# Fitting a helical minibinder to a YybH family protein

This site on a YybH family protein from Fibrella is made mostly of β-strands, with nonpolar side chains scattered among hydroxyl groups and charges. A binder has to cover the oily patches without stripping water from polar groups that it cannot pair with. Here the binder was an 86-residue protein that met the site with two helices and the loop between them.

Target sequence: MKLRLLLFVCLSMSGISLAQPSADQQIRAIRQQFNEAIARHDTTHLASFFTDDYTLLSARNTEAKGKEGGKRALANAFRTQKNVVYVRTPTQIDVFASWHMASETGRWTGTWQETDGTVMLTGTYLAKWHQINGQWALRAEVFTPLTCSGSSYCEKGPGVK

Starting binder: QPIELTDAQRRWLRRILDVIEDLVDDPGSNESMRDRFFRQARQQARQYARSHAKNPEEARELIRAMESALEEAARELRERRRRRQQ

Co-folded model of the target and the binder:
Amino acid sequence: MKLRLLLFVCLSMSGISLAQPSADQQIRAIRQQFNEAIARHDTTHLASFFTDDYTLLSARNTEAKGKEGGKRALANAFRTQKNVVYVRTPTQIDVFASWHMASETGRWTGTWQETDGTVMLTGTYLAKWHQINGQWALRAEVFTPLTCSGSSYCEKGPGVK
Amino acid sequence: QPIELTDAQRRWLRRILDVIEDLVDDPGSNESMRDRFFRQARQQARQYARSHAKNPEEARELIRAMESALEEAARELRERRRRRQQ
Repeated sequence: MKLRLLLFVCLSMSGISLAQPSADQQIRAIRQQFNEAIARHDTTHLASFFTDDYTLLSARNTEAKGKEGGKRALANAFRTQKNVVYVRTPTQIDVFASWHMASETGRWTGTWQETDGTVMLTGTYLAKWHQINGQWALRAEVFTPLTCSGSSYCEKGPGVK
Repeated sequence: QPIELTDAQRRWLRRILDVIEDLVDDPGSNESMRDRFFRQARQQARQYARSHAKNPEEARELIRAMESALEEAARELRERRRRRQQ
């Protein structure tokens, strides 16, 4: 009885994917790795998370297209925003498993040093993910700025009110 | 009285619509995913309007203008897809 129960439980649990993270869990893990790579300013690692046709609409209402465009946008931020850190925190992930796609919405923060203070920029984002060859990658990200404080930087353009 | 979108607001709305159009036309996209992305775009427009309007009345008018434009774009994209599939 105990051996049969153990075998049944093991087979049942294996069939329910305790050995495989869900798509939701995989995307959250990749987002965490993305946040860690941003903190290191590792643009090569960051670009590896993008699809070839990645699209970015930034909090300053600028566009970047392609994997290389996304890499350049992050490199420019790291070069021009002293000690910049962006953190993206998912609040909802919806997986469309039969289509190998997912949507993500969440909140983001950006902090960096300007000559007249430390900027805190916050907002919400929308992202699309594609699963390509079994690996989840970012197809697009759209950032909406909601608050900005700490520096005269916040007086620039539509994204900072 | 109706509010006119600023040039910056029109540019922002156009660019978000262009991104959404690209995303909804991806191979394998279905109507449920398209609806999800348009709902998310509407939510972003609402959050933008509340953060950038002078008062709640202006925010409501901005939201109406942006949502009307998003709904019109969604209808146009559905019609273009039908024509391509014929």

All structures, and all verdicts on whether binding rose, fell or held steady, were computed rather than measured. Each mutant was built on the running best and compared with it, and every substitution was in the binder.

## S51L and H52Q

In the binder's second helix, S51 rested against target L146, while H52 only grazed target P145 and P158. Replacing both was predicted to weaken binding, so the starting design remained the running best. The mutant could not be placed reliably on the target, leaving no contacts to explain the loss.

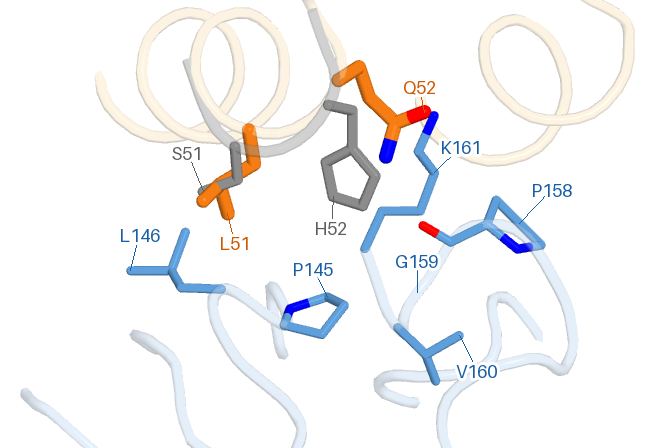
S51L and H52Q overlaid on the earlier pose, with old side chains in gray, new ones in orange and target residues, including P145, L146 and P158, in blue. In every panel, a dashed line is a polar contact in that particular model; only those that persist from model to model count as bonds in the text.

## R15Q, I20V and Q40T

Binder R15 lay against target L57 and N61, hydrogen-bonding to the latter's backbone. Q40 bonded to target S103 and touched T105 and L126, whereas I20 had no steady partner. The predicted effect was negative, and the mutant was dropped. No dependable pose emerged, though the shorter side chains at 15 and 40 may have fallen short of their partners.

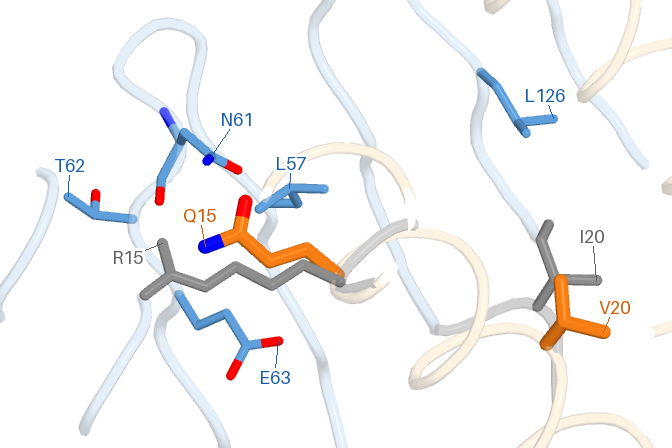
R15Q and I20V overlaid on the earlier pose, with target L57, N61, E63 and L126.

## D26W and F37M

On the binder's loop, D26 formed salt bridges with target K128 and R139 and a hydrogen bond with H130, despite the like charge of target D53 nearby. Binder F37 covered target S103, L126 and K128. The pair was predicted to be harmful and was discarded. Its placement was uncertain; losing either the charge pairs or the aromatic ring could have mattered.

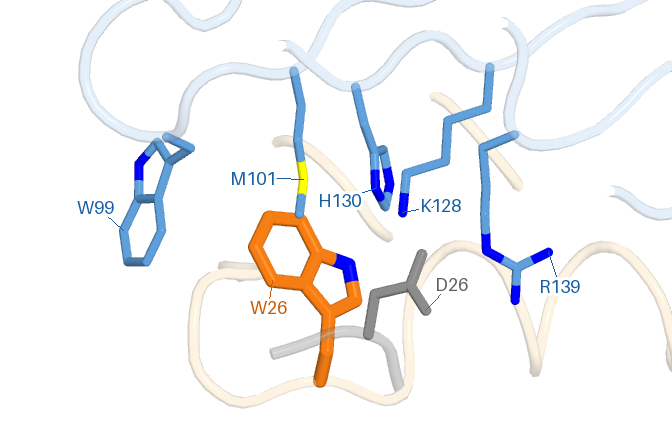
D26W overlaid on the earlier pose, near target W99, K128, H130 and R139.

## N30W

Binder N30, also in the loop, leaned on target W99. Tryptophan here was predicted to destabilize the complex, and asparagine stayed. Two indole rings can stack well, but no reliable pose was found, perhaps because the loop could not accommodate the bulk.

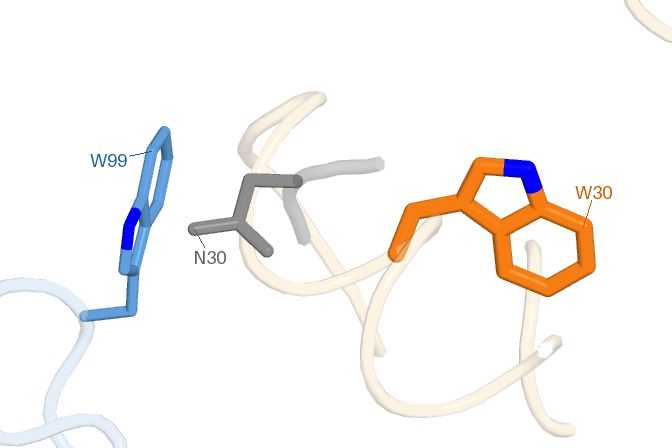
N30W overlaid on the earlier pose beside target W99.

## R36H

R36, in the binder's second helix, made a salt bridge with target D94 and lay against F96. Histidine was expected to enhance affinity greatly, and this mutant became the running best.

H36 touched both of those target residues and added a hydrogen bond to S103. Elsewhere, binder Q44 gained a bond to the backbone of target Y125, while binder W12 left target N61. A compact ring that can both pack and hydrogen-bond probably suited this mixed patch better than a long, flexible cation.

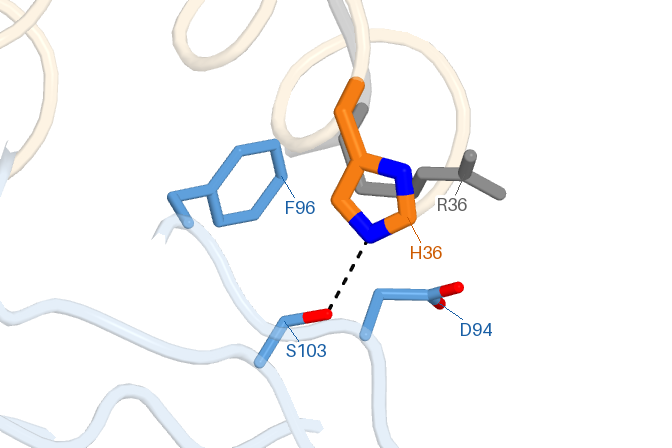
R36H among target D94, F96 and S103.

## D26H and S51Y

Binder D26 still paired with target K128, R139 and H130 near D53, and S51 still touched target L146. Together, the substitutions were predicted to strengthen binding, and both were carried forward.

The binder shifted. H26 now lay against target W99 and hydrogen-bonded to it, while Y51 spread across target P145, L146 and T147. Broader ring contacts and relief from D53 may have outweighed the lost salt bridges, but neither substitution was tested alone.

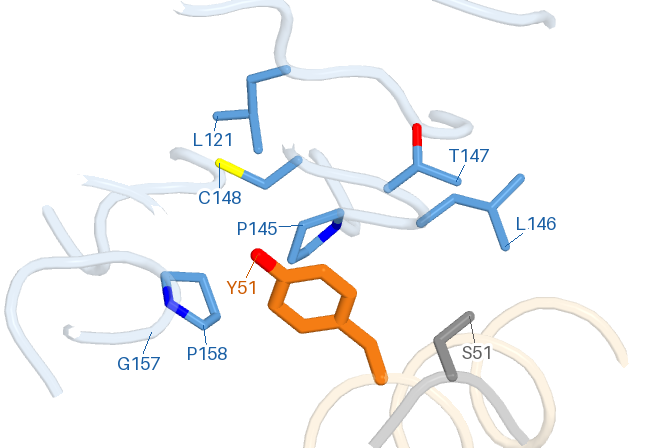
S51Y with target P145, L146, T147 and their neighbors.

## W12M

In the binder's first helix, W12 now sat against target L57 and T144. Methionine was predicted to be very harmful and was rejected. The mutant had no trustworthy pose, suggesting that a slim, flexible chain could not replace the broad indole as an anchor.

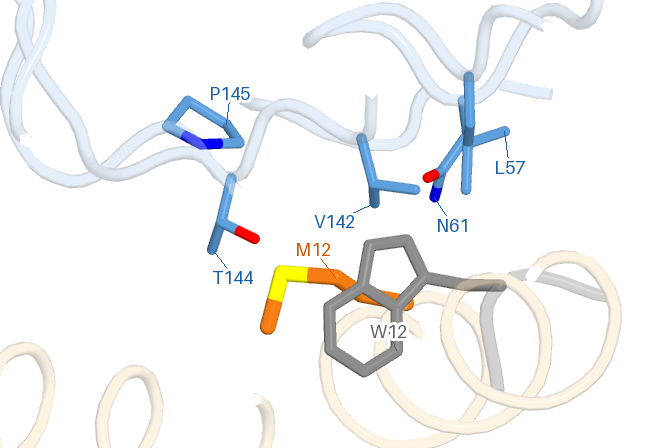
W12M near target L57, V142 and T144.

## H26L and Q47N

Binder H26 touched and hydrogen-bonded to target W99, and Q47 did the same with target T124. This mutant was expected to reduce affinity, so the running best stood.

L26 contacted target W99 and M101 but could offer no side-chain hydrogen bond. N47 kept the bond to T124 and touched target L146. The missing bond at 26 was one plausible cost, although contacts elsewhere also changed.

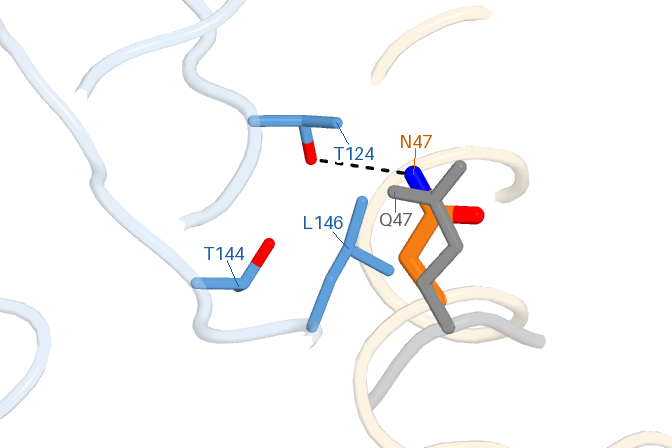
Q47N with target T124, T144 and L146.

## R15E, V19A and Y51A

Binder R15 touched target L57 and formed a salt bridge with E63, close to K65. V19 nestled against target L126, A127 and V142, with a backbone hydrogen bond to K128, and Y51 covered target P145 through T147. The predicted effect was strongly negative, and none was kept.

The mutant could not be positioned with confidence. Putting an acid near E63 while trimming two packing side chains offered several possible causes, which this mutant could not separate.

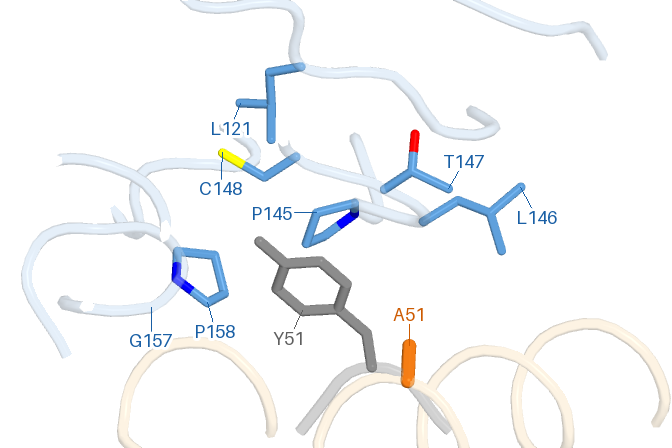
Y51A overlaid on the earlier pose, by target P145, L146 and T147.

## I16F, V19I and F37D

Binder I16 touched target V142, V19 lay on target L126, A127 and V142, and F37 met target F96. The combination was predicted to destabilize the complex severely and was set aside.

In a shifted pose, F16 and I19 both contacted target L57 and V142, and I19 also reached T55. D37 formed a salt bridge with target K128, while binder D22 lost its own bridge to that lysine. The new charge pair may thus have merely replaced an old one, at the price of aromatic packing.

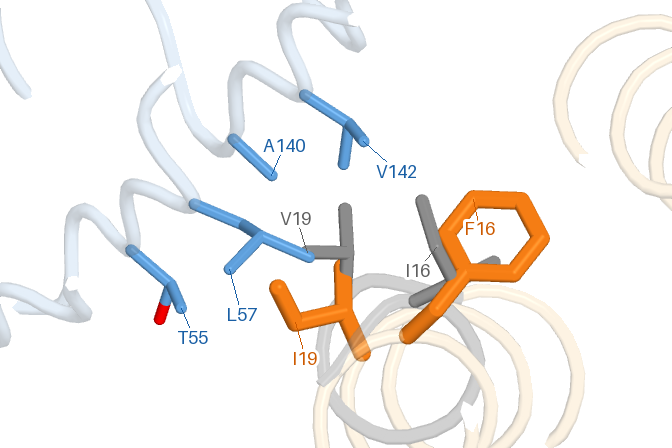
V19I and I16F near target T55, L57 and V142, with the old binder overlaid on the new pose.

## L23F, M33Q and Q40L

L23, in the binder's first helix, sat among target F96, W99, M101 and K128. M33 touched target F96 and W99, and Q40 touched target T105. These substitutions were predicted to stabilize the complex substantially, giving a new running best.

F23 kept all of leucine's partners and also reached target A102 and S103. Q33 retained only F96, and L40 stayed on T105. Fuller packing by phenylalanine was an attractive explanation, although the other two substitutions may have contributed.

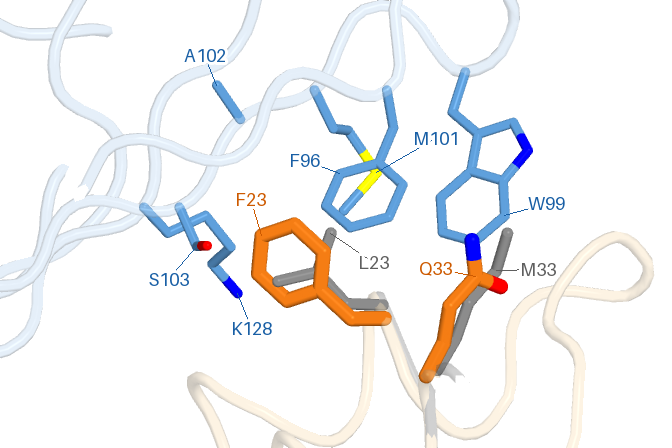
L23F and M33Q with target F96, W99, M101, A102, S103 and K128.

## R15I, F23I and F37V

Binder R15 contacted target L57 and E63, F23 occupied the patch around target W99 and M101, and F37 lay on target F96 and S103. Binding was predicted to weaken sharply, and the mutant was discarded. No reliable pose remained. The shorter, β-branched replacements may have cost both reach and helix stability, besides removing the charge that paired with E63.

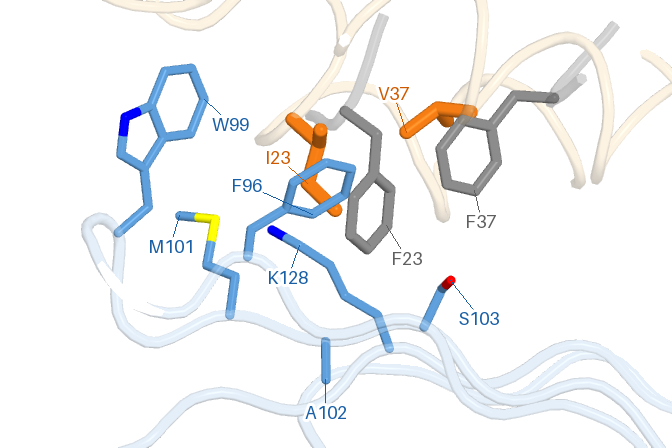
F23I and F37V near target F96, W99, M101 and S103.

## D18H and V19A

Binder D18 had a backbone hydrogen bond with target K128, and V19 now touched only target L126. The pair was predicted to be harmless but offered no clear gain, so it was not adopted.

H18 kept the backbone bond, touched target T55 and bonded to R139, while A19 still reached L126. Position 19 apparently needed little bulk in this setting. Binder H26 lost its bond to target W99, suggesting that this bond was not essential.

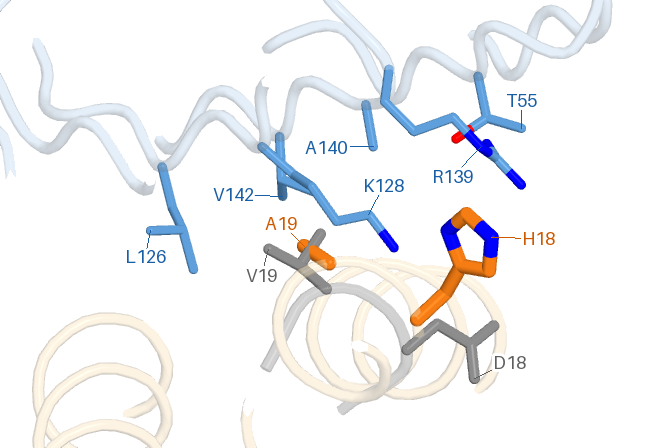
V19A and D18H with target T55, L126, K128 and R139.

## G28D, Q47N and N55S

Binder G28 only brushed target W99, and N55 had no lasting contact. Q47 touched target T124, T144 and L146, bonding to T124 and the backbones of T144 and P145. The predicted effect was neutral, and the running best was retained.

D28 rested on W99, S55 remained unengaged, and N47 kept the T124 bond and L146 contact. This tolerance of Q47N pointed toward H26L as the earlier liability, though the backgrounds differed.

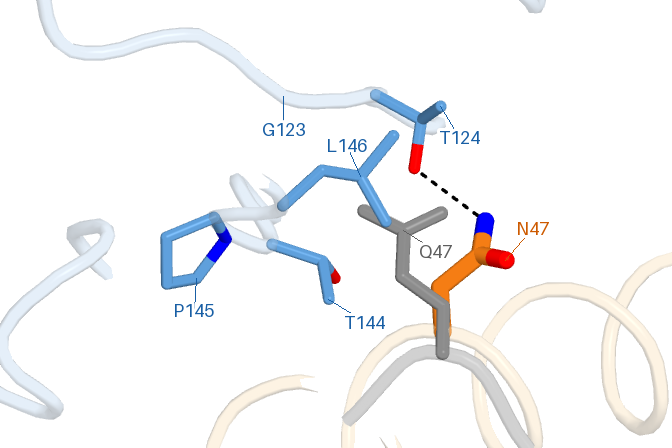
Q47N beside target T124, T144, P145 and L146.

## Y51F

Binder Y51 lay across target P145, L146 and T147. Removing its hydroxyl was expected to leave affinity about the same, and tyrosine stayed. F51 preserved those contacts and added target C148 and V160, implying that the ring mattered more than the hydroxyl.

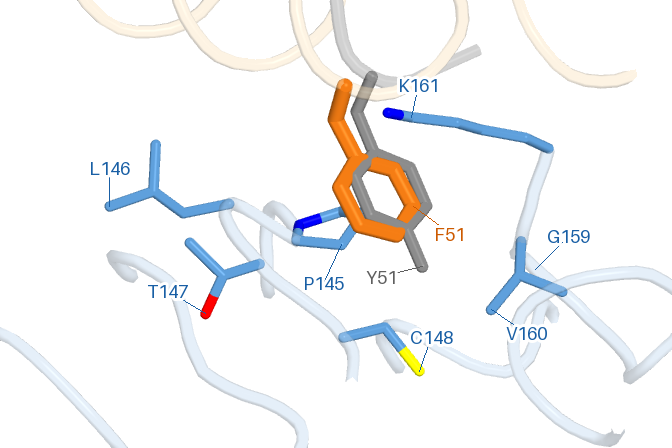
Y51F with target P145 through C148 and V160.

## A53V

Binder A53, in a loop after the second helix, had no steady contact with the target. Valine was predicted to be harmless but was not carried forward. It found no partner either, which probably explained the indifference.

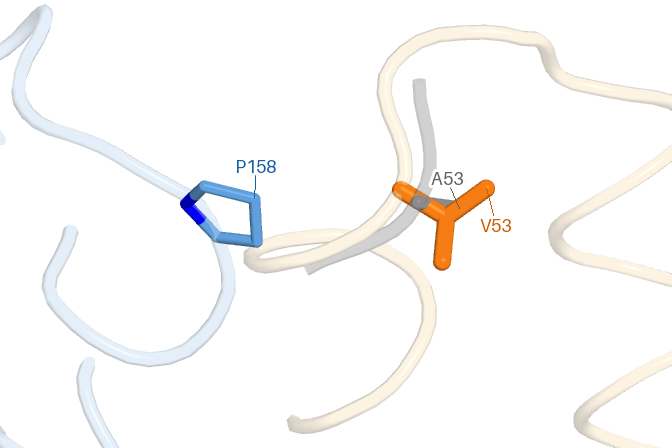
A53V shown with target P158.

## D22A and H26L

Binder D22 touched target M101 and formed a salt bridge with K128, while H26 touched and bonded to target W99. This mutant was expected to reduce affinity markedly and was rejected.

A22 had only a backbone hydrogen bond with K128, and L26 lay on W99 and M101. The binder moved, separating its W12 from target L57 and breaking the bridge from its R15 to target E63. D22 may have helped hold the first helix in register, but both mutants containing H26L fared poorly, so the blame could be shared.

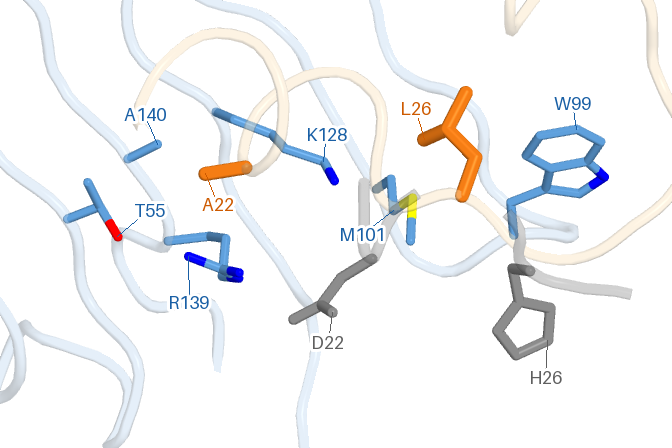
D22A and H26L near target W99, M101 and K128, with the old binder overlaid on the new pose.

## R11S

R11, in the binder's first helix, formed a salt bridge with target E63. Serine was predicted to neither strengthen nor weaken binding appreciably, and arginine stayed. S11 made no steady contact; the bridge was probably dispensable because binder R15 also paired with E63.

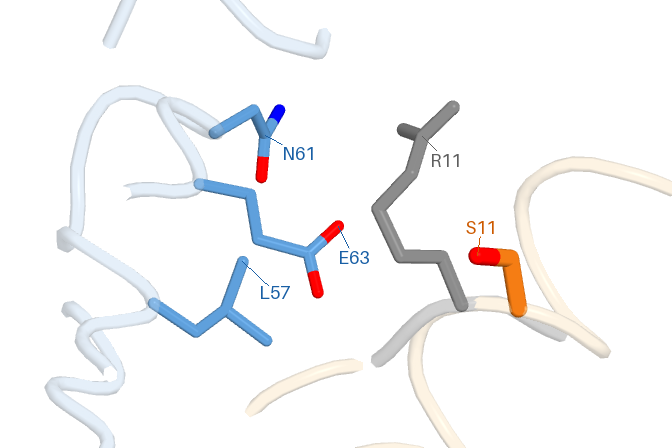
R11S near target L57, N61 and E63.

## What this target wants from a binder

The best design overall carried L23F, D26H, M33Q, R36H, Q40L and S51Y, and was predicted to bind far more strongly than the starting binder, with a confidently modelled interface.

Final binder: QPIELTDAQRRWLRRILDVIEDFVDHPGSNESQRDHFFRLARQQARQYARYHAKNPEEARELIRAMESALEEAARELRERRRRRQQ

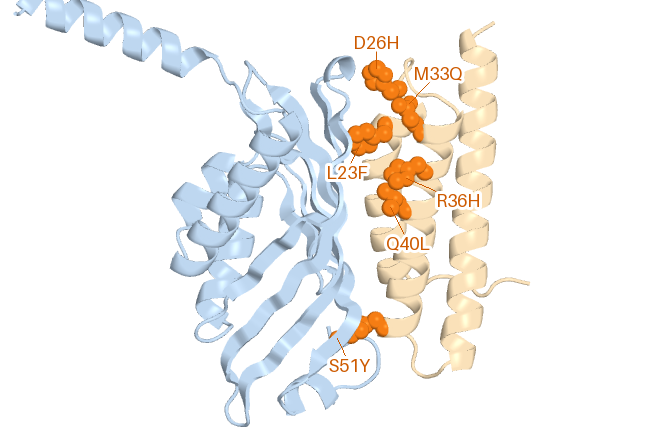
The final complex, with the target in pale blue, the binder in pale orange and substituted side chains as orange spheres.

The predictions favored rings along the interface. The clearest evidence came from single substitutions in the binder: tryptophan at 12 against target L57 and T144, and histidine at 36 beside target D94. Combined substitutions supported phenylalanine at 23 and 37 around target F96, histidine at 26 on target W99, and an aromatic ring at 51, either tyrosine or phenylalanine, over target P145 through T147. Glutamine at 33 and leucine at 40 accompanied a large predicted gain, but their own contributions were unresolved.

Among charges, the predictions favored keeping binder D22 opposite target K128 and binder R15 opposite target E63, although neither was tested alone. Binder positions 11, 18, 19, 28, 47, 53 and 55 each tolerated a change in at least one setting.

The predictions argued against methionine at 12 and tryptophan at 30 and, less directly, against leucine at 26 or trading the rings at 23, 37 and 51 for smaller side chains. On this mixed surface, they tended to favor broad packing supported by a few well-placed polar groups.